Nanobody substitutions against a DUF2098 domain-containing protein

The target is a DUF2098 domain-containing protein from Candidatus Methanomassiliicoccus intestinalis.

Target sequence: MQIGDIVKYTNTGTVGKIIAEKEQDGAMWYQLDITQLFYHYSALVPAEESEYRVFDQEKSLKDKLDDAEAVRKEFEDMVKDLVDVTPSGAG

Starting nanobody, numbered sequentially along the chain: EVQLVESGGGLVQAGESLRLSCAASGSTLRFYADGWYRQPPGKQREGVAAIADLFGAAYAESVKGRFAISKANAKNTVYLQMNSLRPEDTAVYYCKVSRDGVSYWGQGTQVTVSS

The predicted pose of the binder on its target:
């Protein structure tokens, strides 16, 4: 596997393009463009470009608009719980 | 039945990093919003970070630039990368996931940051 390859994360079926690599704990890890996460080499399998295009097309504006109001409601409820915590000095 | 399992907590020194994970089991449904909360000793539970598809991530001011929330929808898993930890980050950390007005909480994982 190398940067630019299209791969699938076997646990979730996520399809992405490799954009970075690193070695950690004696194994290779690969970063996918769609998630920006690093995946252990053993969890990735080669995938077709057509599978990658299907994941990209899941972002259709219409489908997002049908879900967006429900998602916004849940997100805004959690955002309200975020606090502006400013430490007074060092501690 | 949805169950949340938090992991990745522990004792670390100031300046070190931890990565928290929260895996949901018992459902294959995608949650609409995911978040991390914390309860410092003797204080009320407070929101730390939230993420949702289409809207991205939001953070409490005290953790901006140090913490990063992310999610893997197909795994029903949310992560919190905590860098440059400080003693004031010491707390029990809880994940929360929600969909259609229903929320689920994890049991909490202790993060302790010593100087």
């Amino acid at each position: 596997m190398q940067i630019g390859d299209i791969v699938k994360y076997t646990n979730t079926g996520t399809v992405g393009k490799i954009i970075a690599e690193k070695e950690q704990d004696g194994a290779m890890w690969y970063q996918l463009d769609i998630t920006q996460l690093f995946y252990h080499y053993s969890a990735l399998v080669p995938a077709e470009e057509s599978e990658y295009r299907v994941f990209d097309q899941e972002k259709s504006l219409k489908d997002k608009l049908d879900d967006a109001e429900a998602v916004r409601k849940e997100f805004e409820d959690m955002v309200k719980d975020l606090v502006d915590v400013t430490p007074s000095g060092a501690g | 039945e949805v169950q949340l399992v938090e992991s990745g907590g522990g004792l670390v020194q100031a300046g070190e990093s931890l990565r928290l994970s929260c895996a949901a089991s018992g459902s294959t449904l995608r949650f609409y919003a995911d978040g991390w909360y914390r309860q410092p000793p003797g204080k009320q539970r407070e929101g730390v970070a939230a993420i949702a598809d289409l809207f991205g991530a939001a953070y409490a001011e005290s953790v901006k630039g140090r913490f990063a929330i992310s999610k893997a929808n197909a795994k029903n898993t949310v992560y919190l990368q905590m860098n440059s930890l400080r003693p004031e980050d010491t707390a029990v950390y809880y994940c929360k996931v929600s969909r259609d007005g229903v929320s689920y909480w994890g049991q909490g994982t202790q993060v302790t940051v010593s100087s």

All structures and binding effects described here are computed, and none is measured.

The first step changes the binder's Arg30 to Tyr and Asp34 to Glu in CDR1, and Phe55 to Tyr in CDR2. Predicted binding is on par with the starting design. Tyr30 exchanges a faint contact with target Asp67 for packing against Lys64, while position 34 still only grazes target Met78. Tyr55 covers the same target residues as Phe did: Val71, Arg72 and Phe75. The starting design remains the template for further substitutions.

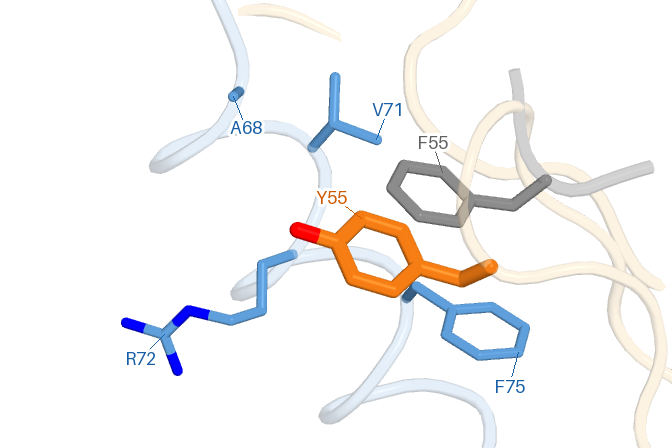
Phe55 to Tyr beside target Val71, Arg72 and Phe75, with the old side chain gray, the new one orange and target residues blue. Only one of the repeated predictions is pictured each time, with dashes for its possible hydrogen bonds; a bond that most other predictions lack is treated as absent in the text.

The next step changes Leu54 to Met in CDR2. Against the template, the variant ties on predicted affinity. Leu rests against target Ala68, and the longer Met also reaches Val71, but the pose shifts and binder Glu61 leaves target Asp84. Extra hydrophobic reach alone seems to offer little, and Leu stays.

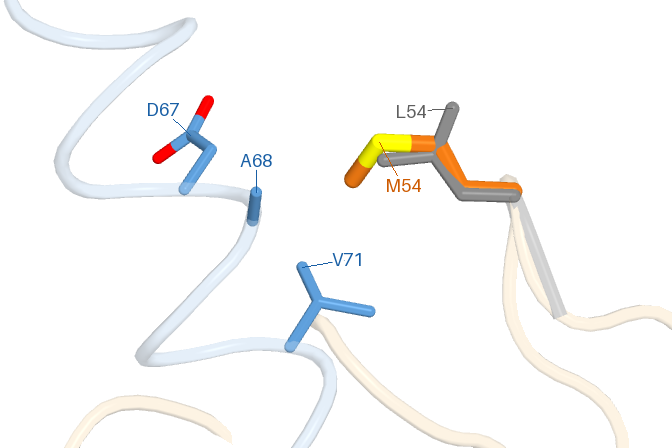
Leu54 to Met near target Asp67, Ala68 and Val71, with the old binder laid onto the new pose.

With Leu54 to Tyr, the nanobody is expected to bind the target better. The new side chain lies against target Asp67, Ala68 and Val71 and hydrogen-bonds to Asp67, while binder Phe55 gains contact with that same alanine. Tyr probably suits this partly charged helical surface because it offers both a broad ring and a hydroxyl, which Leu and Met lack. This variant becomes the template.

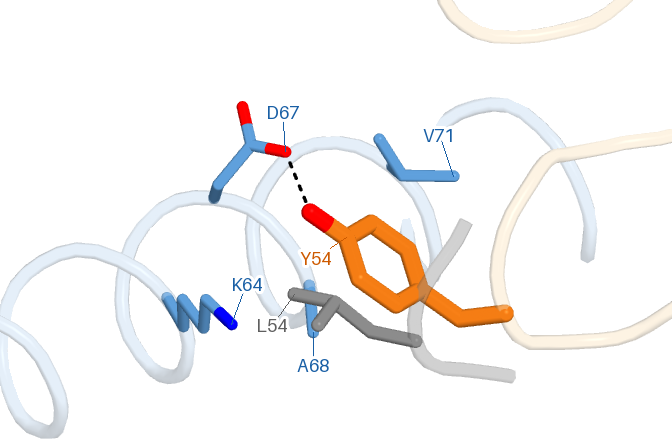
Leu54 to Tyr among target Lys64, Asp67, Ala68 and Val71.

The following step combines Asp34 to Glu, Phe55 to Tyr and, in CDR2, Ala58 to Glu. The modelled binding is tighter than the template's. Tyr55 now hydrogen-bonds to the backbone of target Ala68, and Glu58 packs against target Phe75 and Val79, which Ala only brushed. Glu34 remains peripheral. Elsewhere, binder Arg30 engages target Tyr9 and Asn11, and binder Ile51 meets target Trp29. The gain may come from this broader footprint, though no substitution is isolated. All three carry forward.

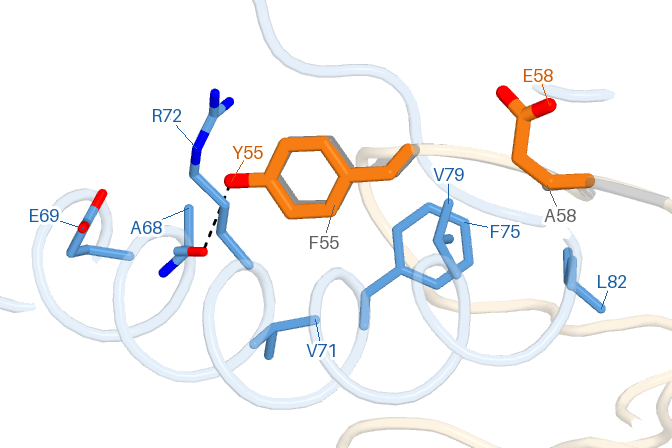
Phe55 to Tyr and Ala58 to Glu near target Ala68, Phe75 and Val79, with the old binder laid onto the new pose.

Next come Asp53 to Gln and Gly56 to Tyr in CDR2, with Ser98 to Trp in CDR3. Against the template, the variant loses heavily on predicted affinity. It has no reliable placement on the target, so only the old contacts offer clues. Asp53 hydrogen-bonds to target Tyr9 and Asn11, Ser98 hydrogen-bonds to target Glu74, and Gly56 skims target Gln24, Trp29 and Phy75's ring. Larger side chains could disturb any of these sites. The template stands.

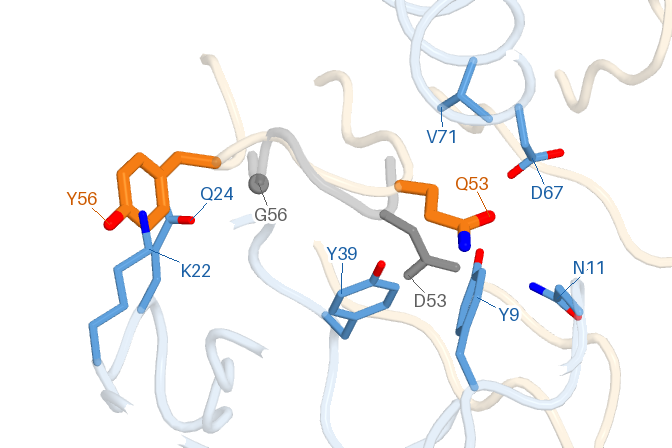
Asp53 to Gln and Gly56 to Tyr, laid onto the template's pose near target Tyr9, Asn11 and Gln24.

With Tyr54 to Gln, the nanobody is expected to bind worse. In the current template, Tyr54 bridges the target's helix and strands: it touches Tyr9, Leu37, Tyr39, Ala68 and Val71, hydrogen-bonds to Asp67, and pairs its backbone with Phe38. Gln retains only a faint contact with Val71. The pose shifts, and binder Arg30 loses target Tyr9, Asn11 and its salt bridge to Asp67. A polar group apparently cannot replace the ring, so Tyr stays.

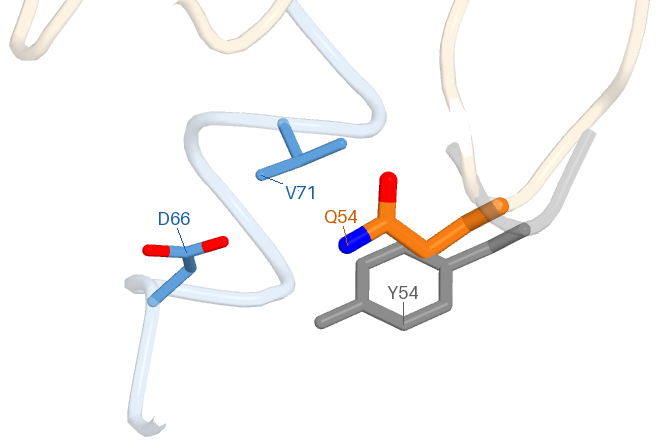
Tyr54 to Gln near target Asp66 and Val71, with the old binder laid onto the new pose.

Another step changes Tyr32 to Arg in CDR1, with Ala50 to Leu and Tyr54 to Asn in CDR2. Predicted binding is far looser than the template's, and the complex is too uncertain to read. The variant gives up the Tyr54 ring and the Tyr32 ring, which covers target Ala70, Val71 and Glu74. Leu may also crowd target Phe75 and Met78, where Ala50 fits. None is kept.

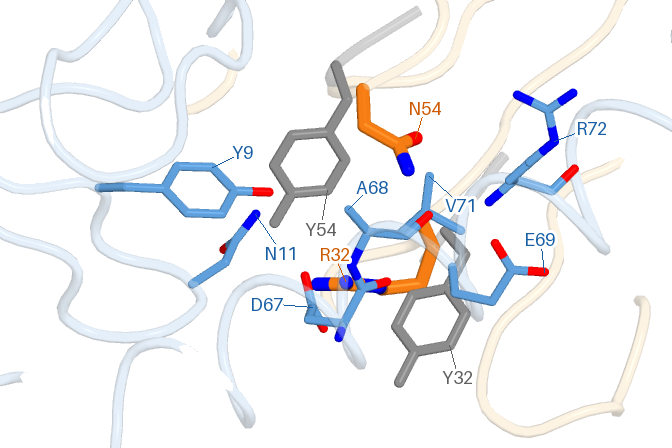
Tyr54 to Asn and Tyr32 to Arg, laid onto the template's pose near target Tyr9, Asp67 and Val71.

The next step makes Leu29 to Glu and Arg30 to Tyr in CDR1, and Arg99 to His in CDR3. Against the template, the variant wins on predicted affinity by a wide margin. Position 29 has no lasting target contact either way. Tyr30 keeps the packing against target Asn11, drops the bond to Tyr9, and replaces the Asp67 salt bridge with a hydrogen bond. His99 makes a backbone hydrogen bond to target Glu74, which Arg only grazed.

Binder Asp53 also trades its bond to target Asn11 for one to the His40 backbone, and framework residues Lys71 and Asn73 engage target Ser42. This reseating may explain the gain, but the credit belongs to the set, especially as Tyr30 was part of an earlier tie. All three enter the template.

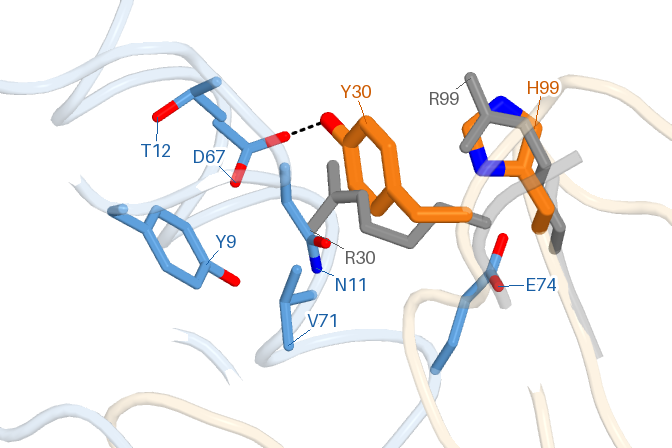
Arg30 to Tyr and Arg99 to His near target Asn11, Asp67 and Glu74.

With Gly101 to Tyr in CDR3, the nanobody is expected to bind much worse. The backbone hydrogen bond to target Glu74 survives and the ring adds packing there, although binder Asp53 loses its bond to target His40. The contacts hardly explain so large a drop. The loop may need the backbone freedom of glycine, which stays.

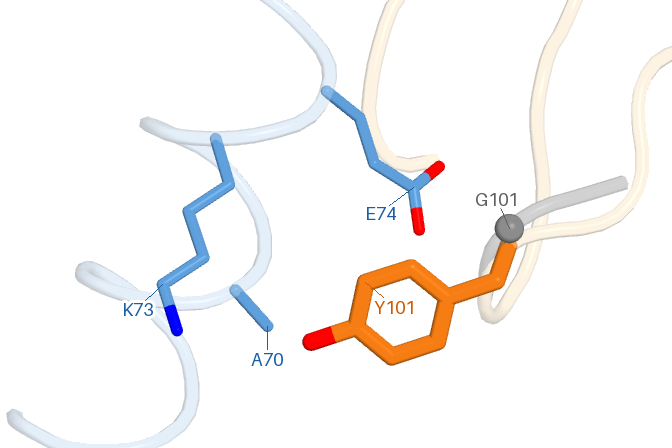
Gly101 to Tyr beside target Ala70, Lys73 and Glu74.

Tyr30 to Lys, Asp53 to Ile and Ala57 to Phe follow together. Modelled binding is far weaker than the template's, with no dependable pose. Ile cannot make the side-chain hydrogen bonds that Asp53 offers target Tyr9 and His40, and Lys removes the ring beside target Asn11. Phe adds bulk in CDR2 where the Ala57 backbone bonds to target Gln24. Any of these could matter, and the template is retained.

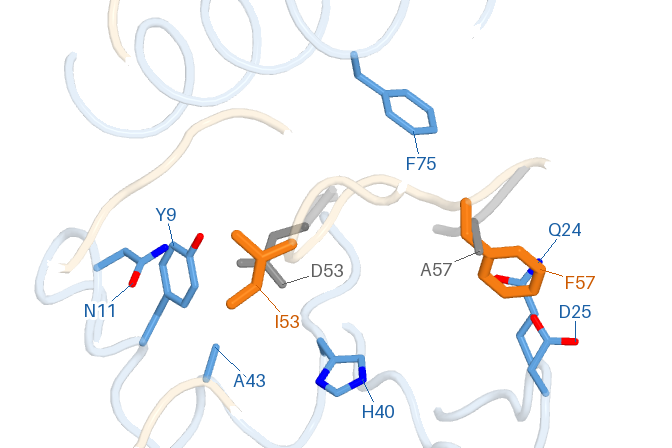
Asp53 to Ile and Ala57 to Phe, laid onto the template's pose near target Tyr9, Gln24 and His40.

A further step combines Asp53 to Asn, Gly56 to Leu and Gly101 to Asp. Against the template, predicted affinity falls sharply, and no clear binding arrangement emerges. Asn preserves the size of Asp53 but changes its charge and bonding pattern. Both glycines are lost as well, and Asp101 could repel target Glu74. The result therefore says little about Asn alone, and nothing carries forward.

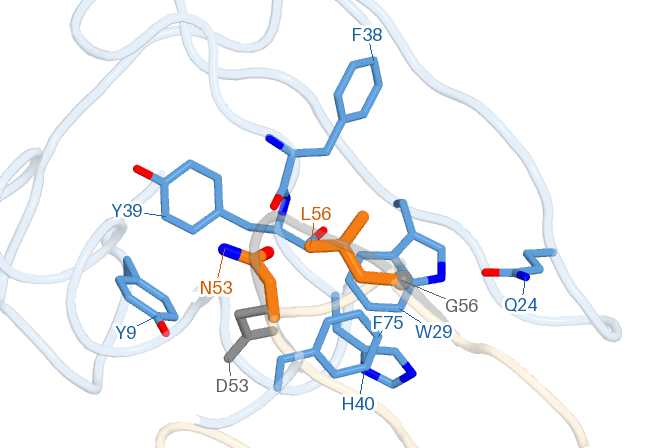
Asp53 to Asn and Gly56 to Leu, laid onto the template's pose near target Tyr9, Trp29 and His40.

With Gly35 to Ser in CDR1, plus Ile51 to Val and Tyr54 to Phe, the nanobody is expected to bind far worse. Each change is chemically modest, yet the variant cannot be placed with confidence. Phe lacks the hydroxyl for target Asp67, Val shortens the side chain touching target Trp29, and Ser adds bulk near target Met78. The hydroxyl is a plausible cause, though it is not isolated. The template is unchanged.

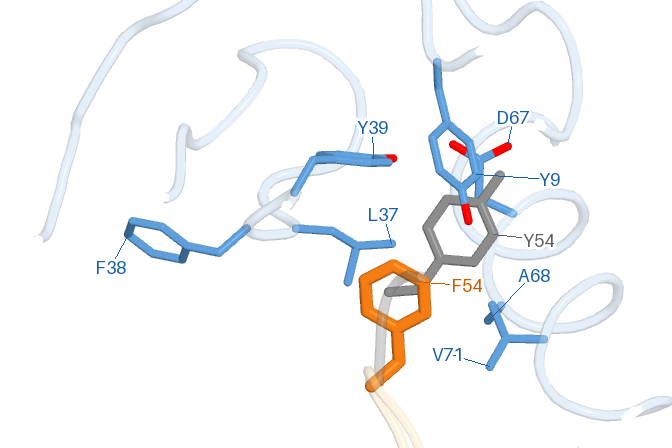
Tyr54 to Phe among target Tyr9, Leu37, Tyr39, Asp67 and Val71.

The next substitutions are Ala50 to Ser, Ile51 to Leu and Gly101 to Pro. Predicted binding is much looser than the template's, and the pose is unresolved. Ser brings a polar group to hydrophobic target Phe75 and Met78, and Leu reshapes the contact with target Trp29. Pro stiffens the loop and lacks the backbone NH that probably bonds to target Glu74. All three are dropped.

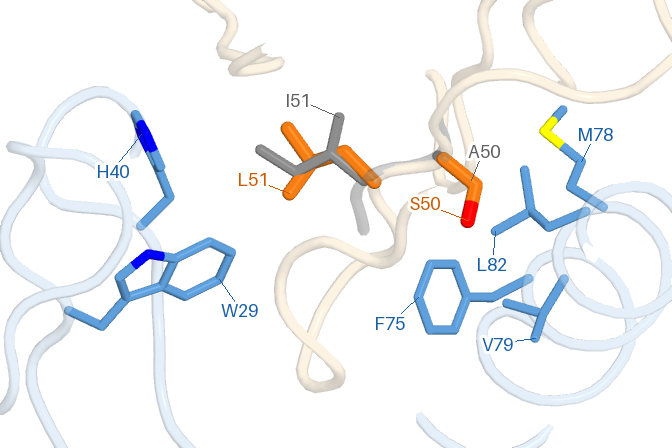
Ala50 to Ser and Ile51 to Leu, laid onto the template's pose near target Trp29, Phe75 and Met78.

The following step restores three starting residues: Tyr30 to Arg, Tyr55 to Phe and His99 to Arg. Against the template, the variant suffers a large loss of predicted affinity. Arg30 recovers its bond to target Tyr9 and its salt bridge to Asp67, but Phe55 loses the bond to target Ala68 and Arg99 nearly releases target Glu74. Binder Asp53 returns from target His40 to Asn11, and binder Lys71 loses target Ser42. Glu29 is still present, so it evidently cannot sustain the earlier gain in this setting. The template stands.

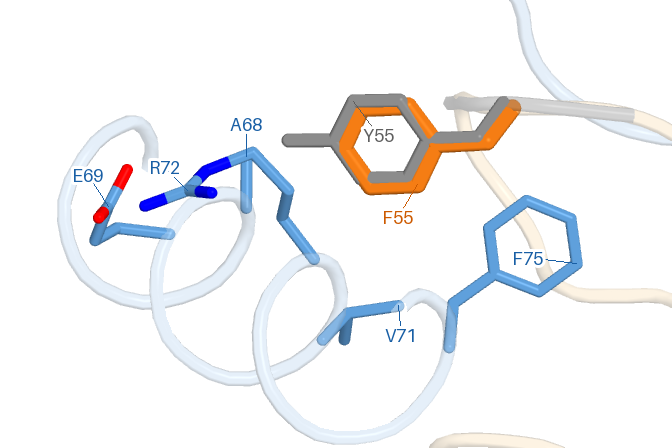
Tyr55 to Phe beside target Ala68, Val71, Arg72 and Phe75.

With Glu58 to Trp alone, the nanobody is expected to bind much worse, and its position on the target becomes uncertain. Glu58 lies against target Phe75 and Val79, a hydrophobic patch that might seem to welcome Trp. Since both Ala and Glu allow a defined complex, the rigid indole is probably too large. Glu stays.

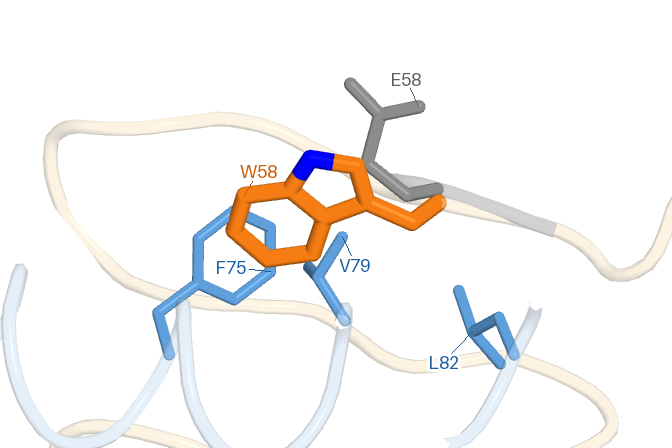
Glu58 to Trp, laid onto the template's pose near target Phe75, Val79 and Leu82.

Tyr30 to Phe, Gly56 to Leu and Ala57 to Asp come next. Modelled binding is far weaker than the template's, without a trustworthy pose. Phe cannot keep the Tyr30 hydrogen bond to target Asp67. The other substitutions add bulk and charge to CDR2 beside target Gln24 and Trp29. Their effects cannot be separated, and none is adopted.

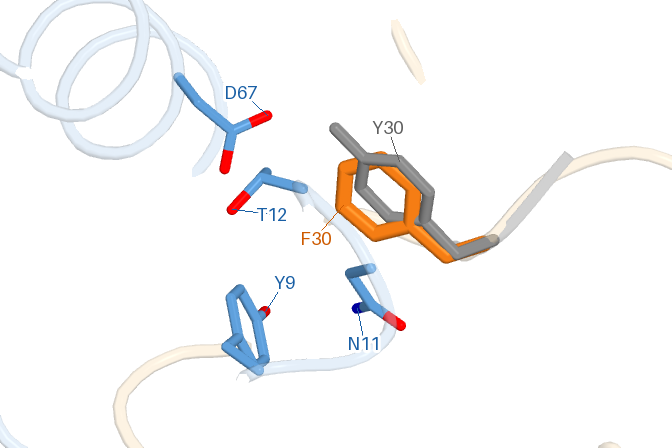
Tyr30 to Phe, laid onto the template's pose near target Asn11 and Asp67.

Another step joins Tyr30 to His, Asp53 to Val and, in CDR3, Lys96 to His. Against the template, the variant loses badly on predicted affinity, and no convincing complex forms. Val removes the polar group that meets target Tyr9 and His40. The shorter histidines may fail to reach target Asp67 from position 30 or to pack against target Met78 from position 96. The template is retained.

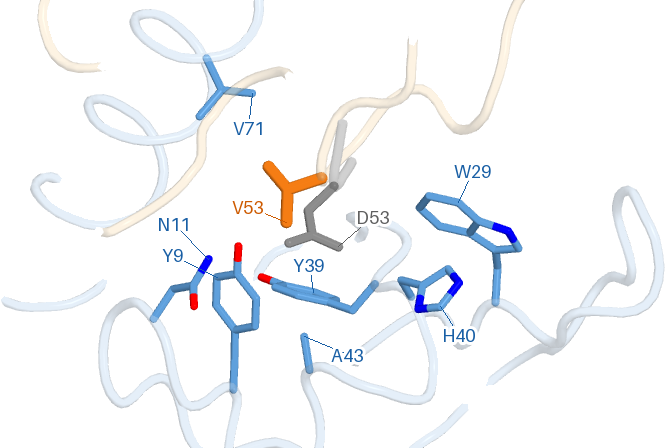
Asp53 to Val, laid onto the template's pose near target Tyr9, Asn11 and His40.

With Gly56 to Leu, plus Val97 to Ala and Ser98 to Tyr in CDR3, the nanobody is expected to bind far worse. Leu56 gains packing against target Lys22, Gln24 and Trp29, while Ala97 loses a faint contact with target Met78. Tyr98 touches target Glu74 without the hydrogen bond Ser made. Binder Tyr30 loses its bond to target Asp67, and binder Tyr32 leaves target Ala70 and Glu74 while picking up Asn11. The added packing seems not to repay this weaker hold on the helix, and the set is discarded.

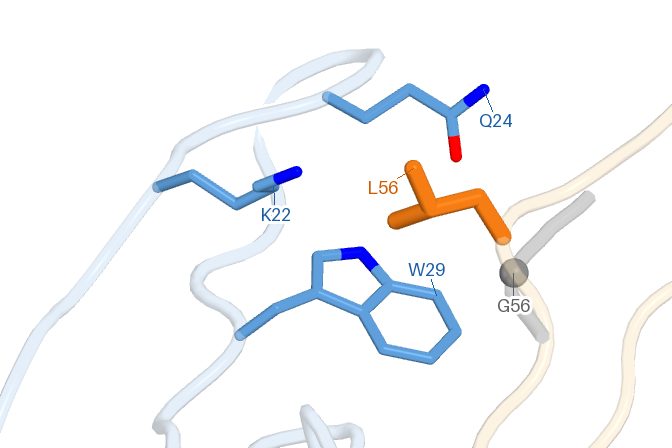
Gly56 to Leu beside target Lys22, Gln24 and Trp29.

The next step changes Phe31 to Lys in CDR1, along with Tyr54 to Met and Gly56 to Tyr. Predicted binding is much looser than the template's, and the new contacts cannot be established. Phe31 only brushes target Asn11, so the likelier causes are the loss of the Tyr54 ring and hydroxyl and the extra bulk at position 56. The template stays.

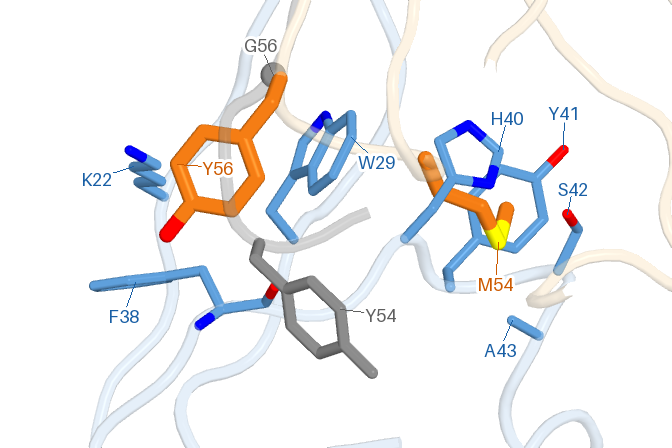
Tyr54 to Met and Gly56 to Tyr, laid onto the template's pose near target Trp29, Phe38 and His40.

The best design overall carries Leu29 to Glu, Arg30 to Tyr, Asp34 to Glu, Leu54 to Tyr, Phe55 to Tyr, Ala58 to Glu and Arg99 to His. It is predicted to bind far better than the starting nanobody, with a confidently modelled interface.

Its sequence: EVQLVESGGGLVQAGESLRLSCAASGSTEYFYAEGWYRQPPGKQREGVAAIADYYGAEYAESVKGRFAISKANAKNTVYLQMNSLRPEDTAVYYCKVSHDGVSYWGQGTQVTVSS

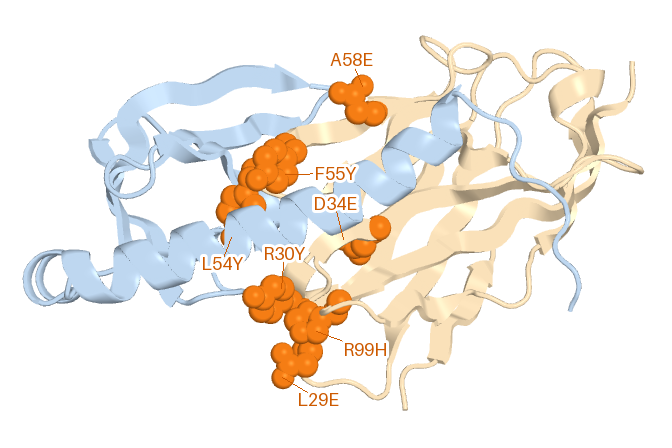
The final complex, with the target pale blue, the binder pale orange and side chains that differ from the start as orange spheres.

The predictions favor a binder that grips both the target's helix, from Asp67 to Asp81, and the strands beside it. The best-supported choice is Tyr at binder position 54, whose ring spans both surfaces while its hydroxyl reaches target Asp67. Tyr30, Tyr55 and His99 are favored as a group, bonding to target Asp67, Ala68 and Glu74 respectively. Binder Asp53 supplies a short polar link to target Tyr9 and His40, though it is never varied alone.

Around target Phe75, Met78 and Val79, the favored binder has small Ala33, Ala50 and Ala52 and a flexible Glu58. Target Glu74 is held by binder Ser98 and the backbone of positions 99 to 101, while framework Tyr37 and Gly47 bond to target Asp81. The clearest substitutions to avoid are Gln at 54, Trp at 58 and Tyr at 101, each of which lowers predicted affinity by itself. Replacing Asp53 or enlarging Gly56 or Ser98 also looks risky, although that evidence comes only from combinations.